# Designing a minibinder for a DIX domain-containing protein

The target is a DIX domain-containing protein from Spirotrichea; the sequence may represent just one of its domains.

Target: MSGSAFTLVFYYIPEDKDDLKIPNAYAIPKDVNEITLNDIESFFPFKEKFHFRFQFQHGDQVVWLDLNKKNVKVPQYKNKIIMKVSREVKKDLEKDLSSHSDHPDKATESLFNL

Starting binder, a 92-residue helical minibinder: SLSRAEKKRIFMDLFLEAWAALVREPGATPVEIVRRFLARGGLSPEERKSLLEVYIILKSALIREQLARMSPGELREWVSQQADIFLDLEEQ

This is the structural model for those sequences.
Amino acid sequence: MSGSAFTLVFYYIPEDKDDLKIPNAYAIPKDVNEITLNDIESFFPFKEKFHFRFQFQHGDQVVWLDLNKKNVKVPQYKNKIIMKVSREVKKDLEKDLSSHSDHPDKATESLFNL
Amino acid sequence: SLSRAEKKRIFMDLFLEAWAALVREPGATPVEIVRRFLARGGLSPEERKSLLEVYIILKSALIREQLARMSPGELREWVSQQADIFLDLEEQ
Repeated sequence: MSGSAFTLVFYYIPEDKDDLKIPNAYAIPKDVNEITLNDIESFFPFKEKFHFRFQFQHGDQVVWLDLNKKNVKVPQYKNKIIMKVSREVKKDLEKDLSSHSDHPDKATESLFNL
Repeated sequence: SLSRAEKKRIFMDLFLEAWAALVREPGATPVEIVRRFLARGGLSPEERKSLLEVYIILKSALIREQLARMSPGELREWVSQQADIFLDLEEQ
């Protein structure tokens, strides 16, 4: 019987050229089966506005599910939470192709020359 | 080409070595420990990939707090599970 539950949640941000095969991660102090979209957003390490899609097995296909209710438990793929995280475009004037360089995790980029 | 078992051993060895260094050196950060591994040179492509994966996990202070509460057996099993997650992602 474990005392405290915590879950490592995996994500990648395509606009930052992240590789799904080596995703980023962060932790949520809850059991994987109890994590809601509100938890995902509350513990996410960056303050920018993001859109979260969740990896999910649908029949024979693996798909990315949208959720729009904060209290809904998030889907799992093979007992883990894997997200595709998109930066939201706020205005048409911001459609210029310069947004990828602002990923908050500078340490990963510096260490691994990403 | 490396087998799944060889890749898993590489990940687990690097993870446990990095964690041991963090435990021995109060105040050391994951960035500092990873930088030391990179500075040694001679890392294979698989070792570099594994080191990135190790950093991705260990940069979370919450995870490090939880790891510090684990017995050695619990730690090894948990690290094994994380290795399997990364290998599963690579293979899909």

The site includes the target's strand residues Leu8, Phe10 and Ala25, a loop bearing Ile22 and Pro23, and a helix bearing Leu111 and Phe112. All structures and outcomes here are computed: plausible predictions, but not verified by measurement. Every edit is made in the binder, on the best design so far.

## 1. Leu38Ala and Ile85Trp

Problem: Leu38 rests against target Leu111 and Phe112, and Ile85 against target Phe10 and Lys80. What follows from shrinking one and enlarging the other?

Solution: The mutant is predicted to bind worse, with no reliable placement on the target. Alanine may leave a gap, or tryptophan may be too bulky.

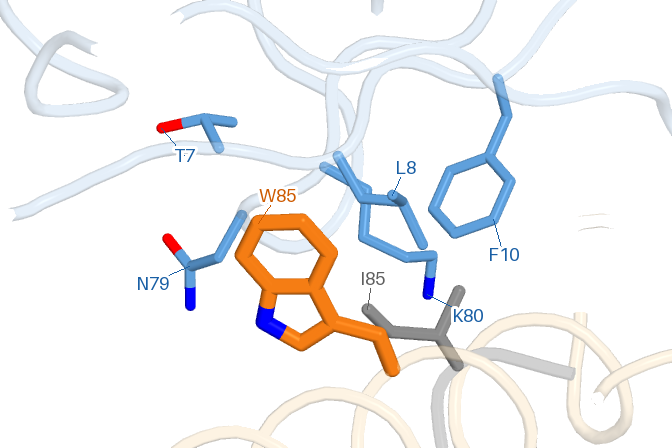
Ile85Trp near target Phe10 and Lys80, with the old side chain gray, the new one orange and target residues blue. The close-ups each come from a single predicted structure, whose polar contacts are dashed; some don't hold up in repeat predictions, and the text doesn't count them.

## 2. Leu51Arg and Phe86Tyr

Problem: Leu51 touches target Phe112, and Phe86 touches target Phe10. How do more polar replacements fare?

Solution: They come out far behind in the prediction, and the binding mode is uncertain. Either a charge or a hydroxyl could be costly in these greasy surroundings.

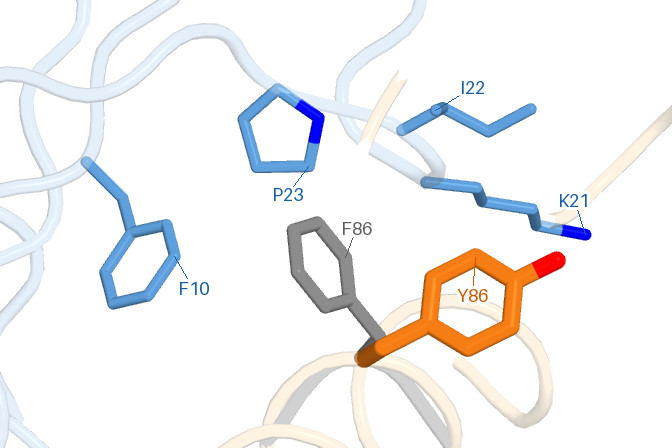
Phe86Tyr near target Phe10 and Pro23.

## 3. Lys49Leu and Leu52Ser

Problem: Both original residues contact target Ile22, and Leu52 also meets target Phe112. What happens when a leucine is added at one position and removed at the other?

Solution: Predicted binding is far worse, without a dependable pose. Serine may be too small to cover Phe112, though Lys49Leu could also be responsible.

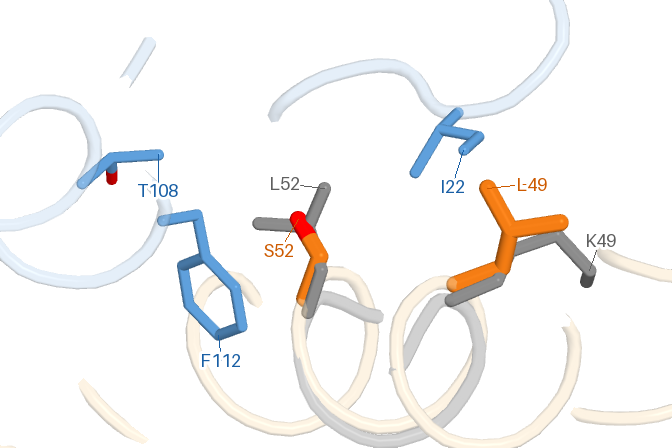
Leu52Ser and Lys49Leu near target Ile22 and Phe112.

## 4. Leu62Trp and Leu89Glu

Problem: Leu62 lies against target Ala27, and Leu89 against target Pro23. What do a large ring and an acid do here?

Solution: The mutant falls far behind in the prediction and cannot be placed with confidence. Crowding by tryptophan or lost nonpolar contact at position 89 could explain it.

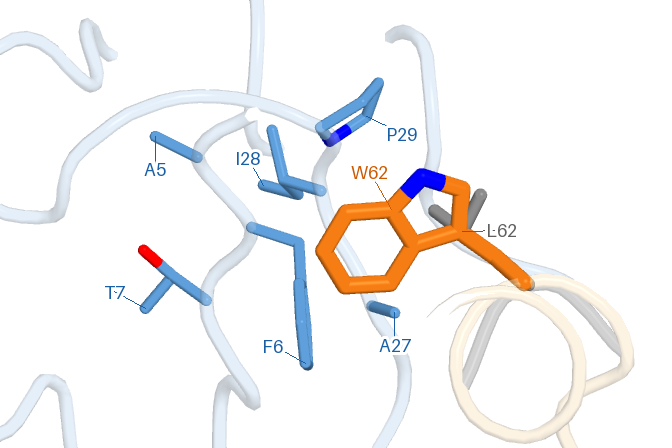
Leu62Trp near target Phe6 and Ala27.

## 5. Ile85Phe

Problem: Ile85 contacts target Phe10 and Lys80. How does phenylalanine alone compare?

Solution: It is predicted to bind better, and the edit is kept. Phe85 retains both contacts and reaches target Ile82, suggesting that its ring fills the patch more fully. Elsewhere, Trp78 gains target Leu8, while Leu89 and Glu90 meet target Lys21.

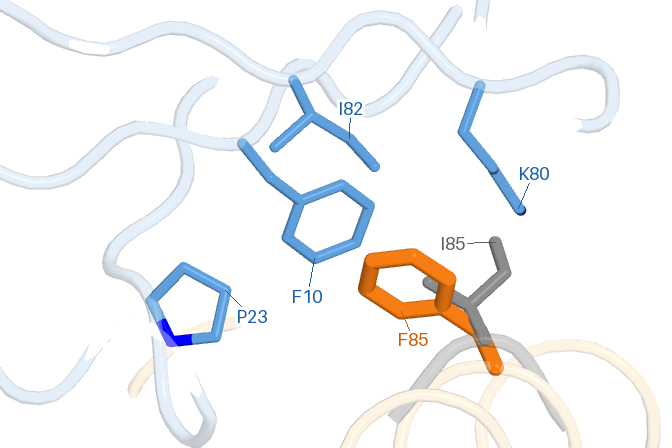
Ile85Phe among target Phe10, Lys80 and Ile82.

## 6. Ile56Glu

Problem: Ile56 sits against target Asn24 and Ala25. What is the effect of a negative charge?

Solution: The mutant is predicted to bind far worse, and no trustworthy pose emerges. In this arrangement, glutamate probably has to shed water without finding a compensating partner.

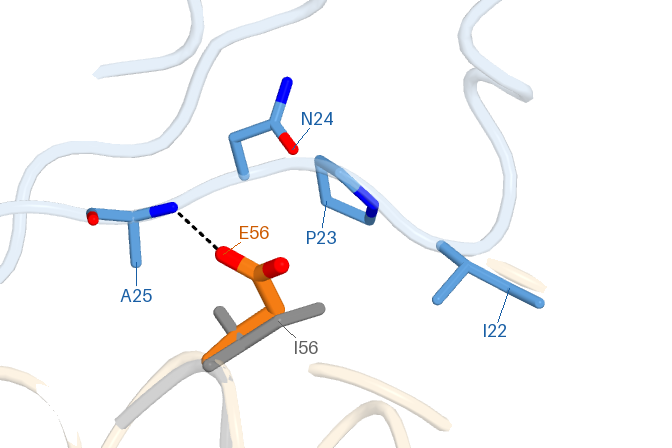
Ile56Glu near target Asn24 and Ala25.

## 7. Phe85Glu and Glu90Gln

Problem: Phe85 contacts target Phe10, Lys80 and Ile82, while Glu90 has a backbone hydrogen bond to target Lys21. What comes of moving the acid to position 85?

Solution: The prediction puts the mutant far behind, its placement unresolved. Losing the ring is the likelier cause, since glutamine can still make a backbone bond.

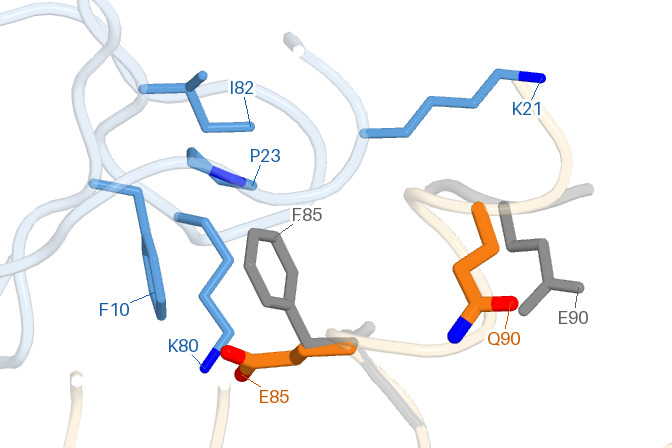
Phe85Glu and Glu90Gln near target Phe10, Lys21 and Ile82.

## 8. Val31Glu and Gly73Glu

Problem: Val31 touches target Leu111, whereas Gly73 has no lasting target contact. What do glutamates bring?

Solution: The mutant comes out ahead in the prediction, and both edits carry forward. Glu31 still touches Leu111, Glu73 stays off the target, and Arg48 loses contact with target Phe112. These contacts do not explain the gain, though replacing glycine might steady its helix.

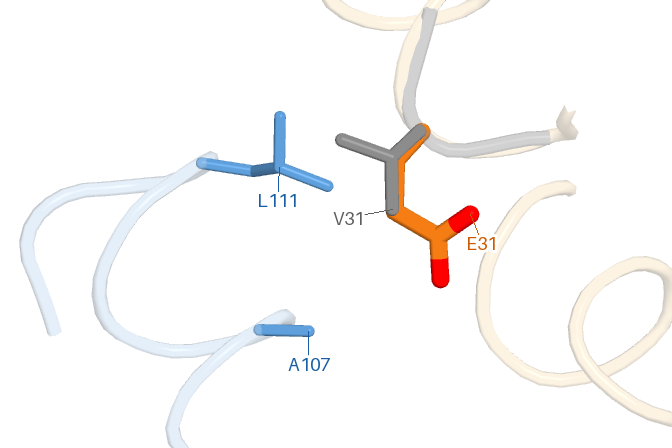
Val31Glu near target Ala107 and Leu111.

## 9. Ser60Arg and Gln82Tyr

Problem: Ser60 only grazes target Ala27, and Gln82 hydrogen-bonds to target Lys80. How do larger side chains fare?

Solution: The mutant is predicted to bind far better and becomes the best design so far. Arg60 hydrogen-bonds to the backbone of target Ile22 and Pro23. Tyr82 lies against target Leu8, Phe10, Pro23 and Ala25, and also bonds to the Pro23 backbone. Together they probably anchor this loop. The binder shifts, moving Ile56 from target Asn24 toward Ile22 and bringing Leu62 to target Phe46.

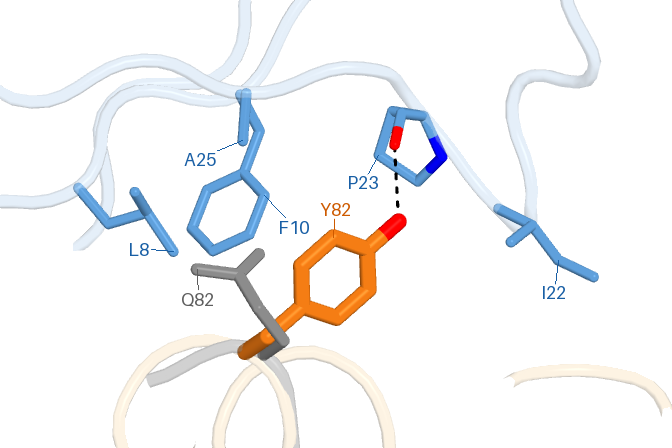
Gln82Tyr among target Leu8, Phe10, Pro23 and Ala25.

## 10. Glu77Leu and Gln81Ile

Problem: Glu77 rests on target Ser4 and Phe6. Gln81 hydrogen-bonds to target Ser4 and the backbone of target Phe6 and Leu8. What happens with nonpolar replacements?

Solution: Predicted binding becomes far worse, with no convincing pose. Isoleucine cannot reproduce glutamine's side-chain hydrogen bonds, a plausible cause, although Glu77Leu may contribute.

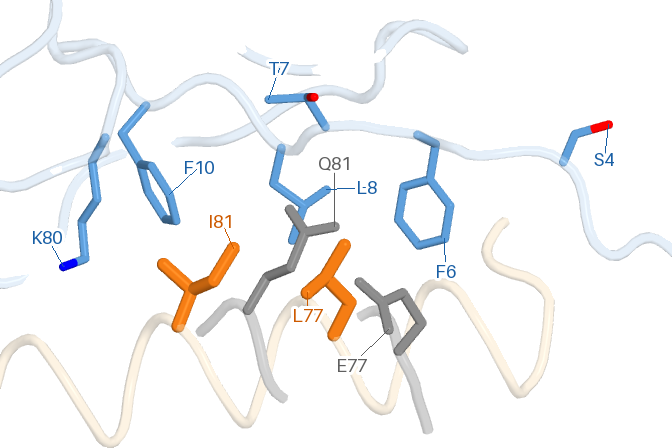
Gln81Ile and Glu77Leu near target Ser4, Phe6 and Leu8.

## 11. Arg60Ile and Tyr82Arg

Problem: Arg60 and Tyr82 both bond to the backbone of target Pro23, and Tyr82 covers target Leu8 and Phe10. What if the arginine sits at position 82, with isoleucine at 60?

Solution: This mutant lands far behind in the prediction, and its pose is doubtful. Isoleucine offers no side-chain donor, and arginine probably suits the nonpolar patch poorly.

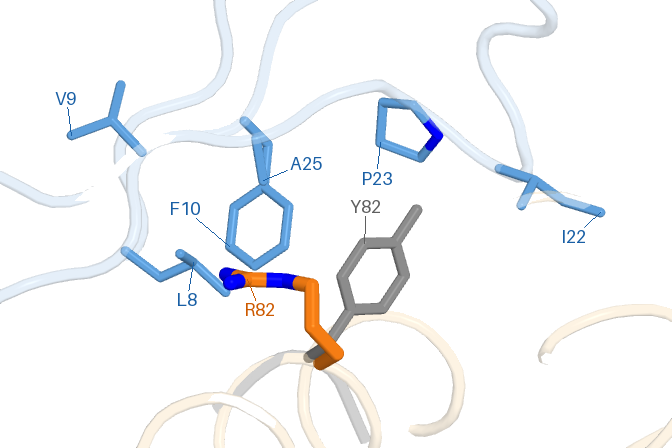
Tyr82Arg near target Leu8, Phe10 and Pro23.

## 12. Leu52Arg and Arg60Ser

Problem: Leu52 contacts target Phe112, and Arg60 bonds to the backbone of target Ile22 and Pro23. What follows from arginine at 52 and serine at 60?

Solution: The mutant is predicted to bind far worse. Arg52 reaches target Ile22, Thr108, Phe112 and Leu114, but Ser60 merely brushes target Ala27. The binder shifts and Ile56 returns to target Asn24, suggesting that Arg60 holds the newer pose.

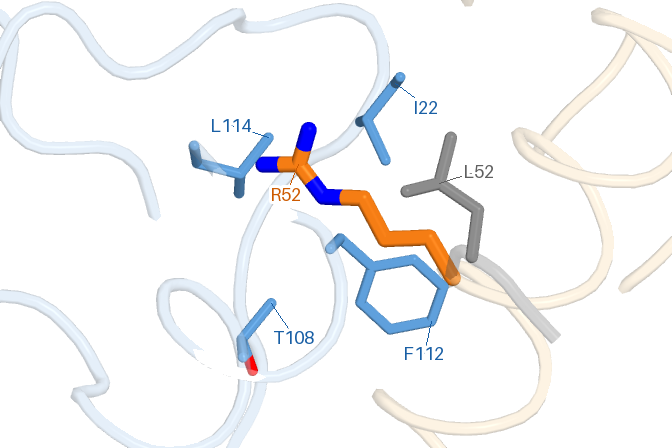
Leu52Arg among target Ile22, Thr108, Phe112 and Leu114.

## 13. Leu38Phe and Leu52Arg

Problem: Both leucines touch target Phe112, and Leu38 also meets target Leu111. What do larger residues do with Arg60 present?

Solution: The prediction is about level, so neither edit is kept. Both new residues preserve their predecessors' contacts; Arg60 gains a salt bridge to target Asp102, while Tyr55 loses target Leu111. This points toward Arg60Ser as the previous mutant's problem.

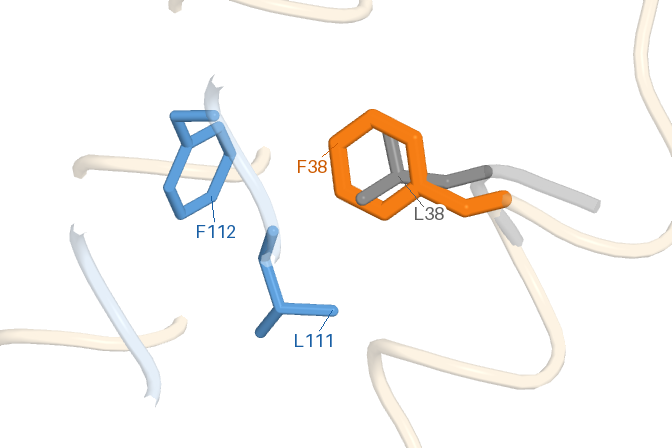
Leu38Phe beside target Leu111 and Phe112.

## 14. Arg40Glu and Leu52Arg

Problem: Arg40 has no consistent target contact, and Leu52 touches target Phe112. How does a charge reversal combine with arginine at 52?

Solution: Predicted binding hardly changes, and the best design so far stands. Glu40 stays clear of the target, Arg52 contacts target Thr108 and Phe112, and Tyr82 loses its packing on target Pro23. Arginine's long carbon chain apparently can stand in for leucine.

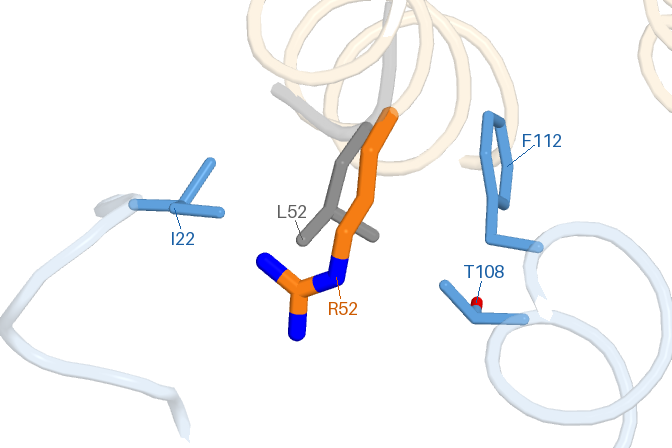
Leu52Arg near target Thr108 and Phe112.

## 15. Ile56Glu and Leu89Met

Problem: Ile56 now lies against target Ile22, while Leu89 scarcely reaches target Lys21. How do glutamate and methionine fare here?

Solution: The mutant comes out ahead in the prediction, and both edits are kept. Glu56 retains Ile22 and hydrogen-bonds to target Thr108, despite the like charge of nearby target Asp105. Met89 settles against target Tyr77 and Ile82. Either edit may drive the gain. Unlike in mutant 6, glutamate is accommodated, probably because the shifted pose offers it a partner.

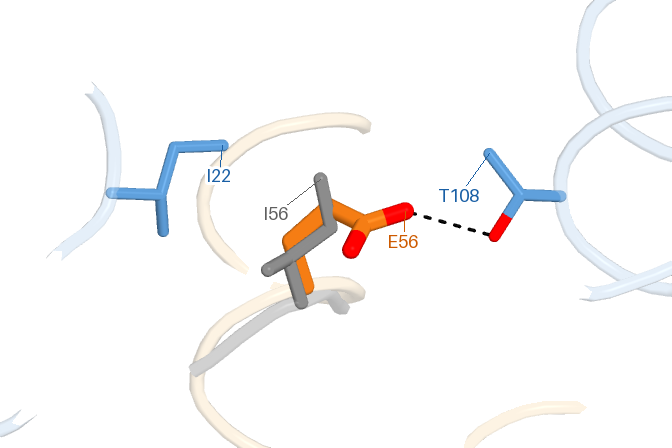
Ile56Glu near target Ile22 and Thr108.

## 16. Glu31Ser and Arg48Lys

Problem: Glu31 touches target Leu111, and Arg48 now rests on target Phe112 and bonds to its backbone. What is the effect of shorter side chains?

Solution: The two designs are roughly tied in the prediction, and the edits are dropped. Neither new residue holds a steady contact, and Tyr55 loses Leu111 and Phe112, so these interactions seem dispensable here.

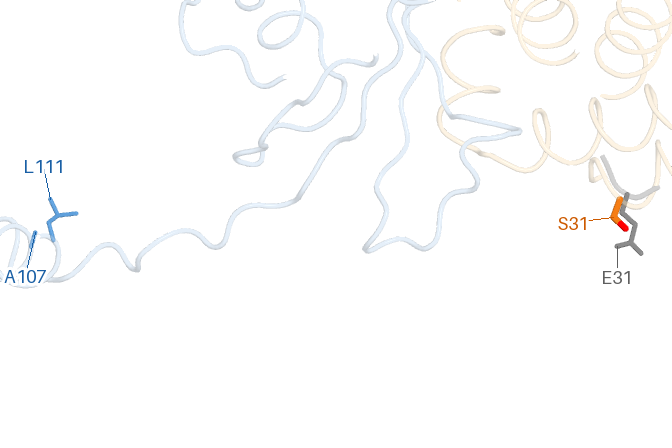
Glu31Ser near target Ala107 and Leu111.

## 17. Arg60Phe and Gln81Ala

Problem: Arg60 bonds to target Asn24 and the backbone of target Ile22 and Pro23; Gln81 bonds to the backbone of target Phe6 and Leu8. How do a ring and a methyl group compare?

Solution: The mutant is predicted to bind far worse and lacks a credible pose. Neither side chain can make those hydrogen bonds, a likely cause, though their separate costs are unknown.

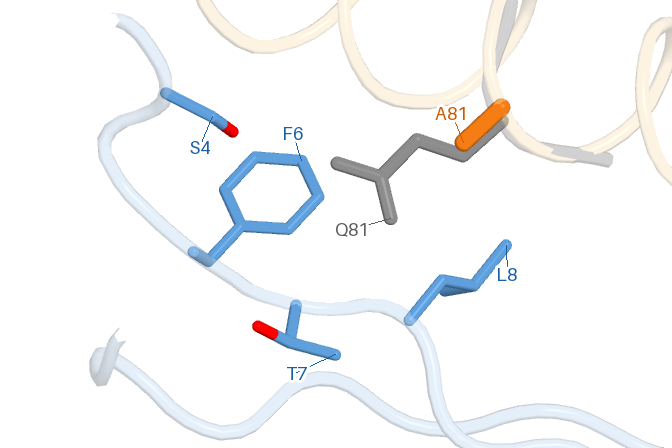
Gln81Ala near target Phe6, Thr7 and Leu8.

## 18. Glu56Gln and Glu74Leu

Problem: Glu56 bonds to target Thr108 near target Asp105, and Glu74 touches target Phe6. What does removing both charges do?

Solution: Predicted binding stays about the same, and neither edit is adopted. Gln56 keeps the Thr108 bond without the repulsion, Leu74 still touches Phe6, and Glu77 loses its packing on target Ser4. Neither charge appears essential.

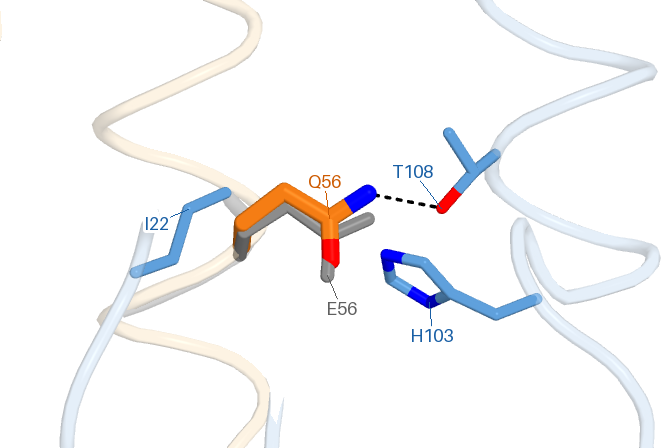
Glu56Gln near target Ile22 and Thr108.

## What this target wants from a binder

The overall best is mutant 15, carrying Val31Glu, Ile56Glu, Ser60Arg, Gly73Glu, Gln82Tyr, Ile85Phe and Leu89Met. It is predicted to bind far better than the starting design, with a confidently modelled interface.

Final binder: SLSRAEKKRIFMDLFLEAWAALVREPGATPEEIVRRFLARGGLSPEERKSLLEVYEILKRALIREQLARMSPEELREWVSQYADFFLDMEEQ

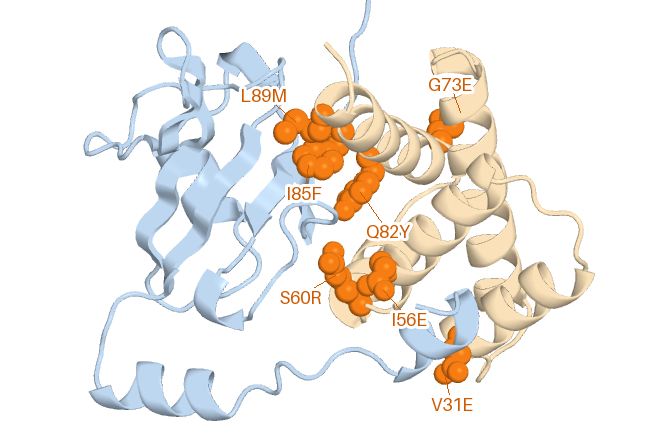
The final complex, with the target pale blue, the binder pale orange and side chains that differ from the start as orange spheres.

The predictions favor aromatic residues over the target's strands: binder Tyr82 across target Leu8, Phe10, Pro23 and Ala25, and binder Phe85 against target Phe10 and Ile82. Beside them, binder Met89 reaches target Tyr77. They also favor side chains that hydrogen-bond to exposed target backbone: binder Arg60 at target Ile22 and Pro23, and binder Gln81 at target Phe6 and Leu8.

Around target Leu111 and Phe112, they favor substantial hydrocarbon contact from binder positions 38, 51 and 52, with room for phenylalanine at 38 and arginine at 52. In the final pose, binder position 56 accepts glutamate or glutamine facing target Thr108, while positions 31, 40, 48 and 74 appear forgiving.

The predictions argue against charges at binder positions 51, 82 and 85, very small side chains at 38 and 52, and losing the hydrogen bonds from 60 and 81. These warnings come from paired edits, so each is an inference. Glutamate at 56 without a polar partner also seems worth avoiding, a reminder to judge each edit in the current pose.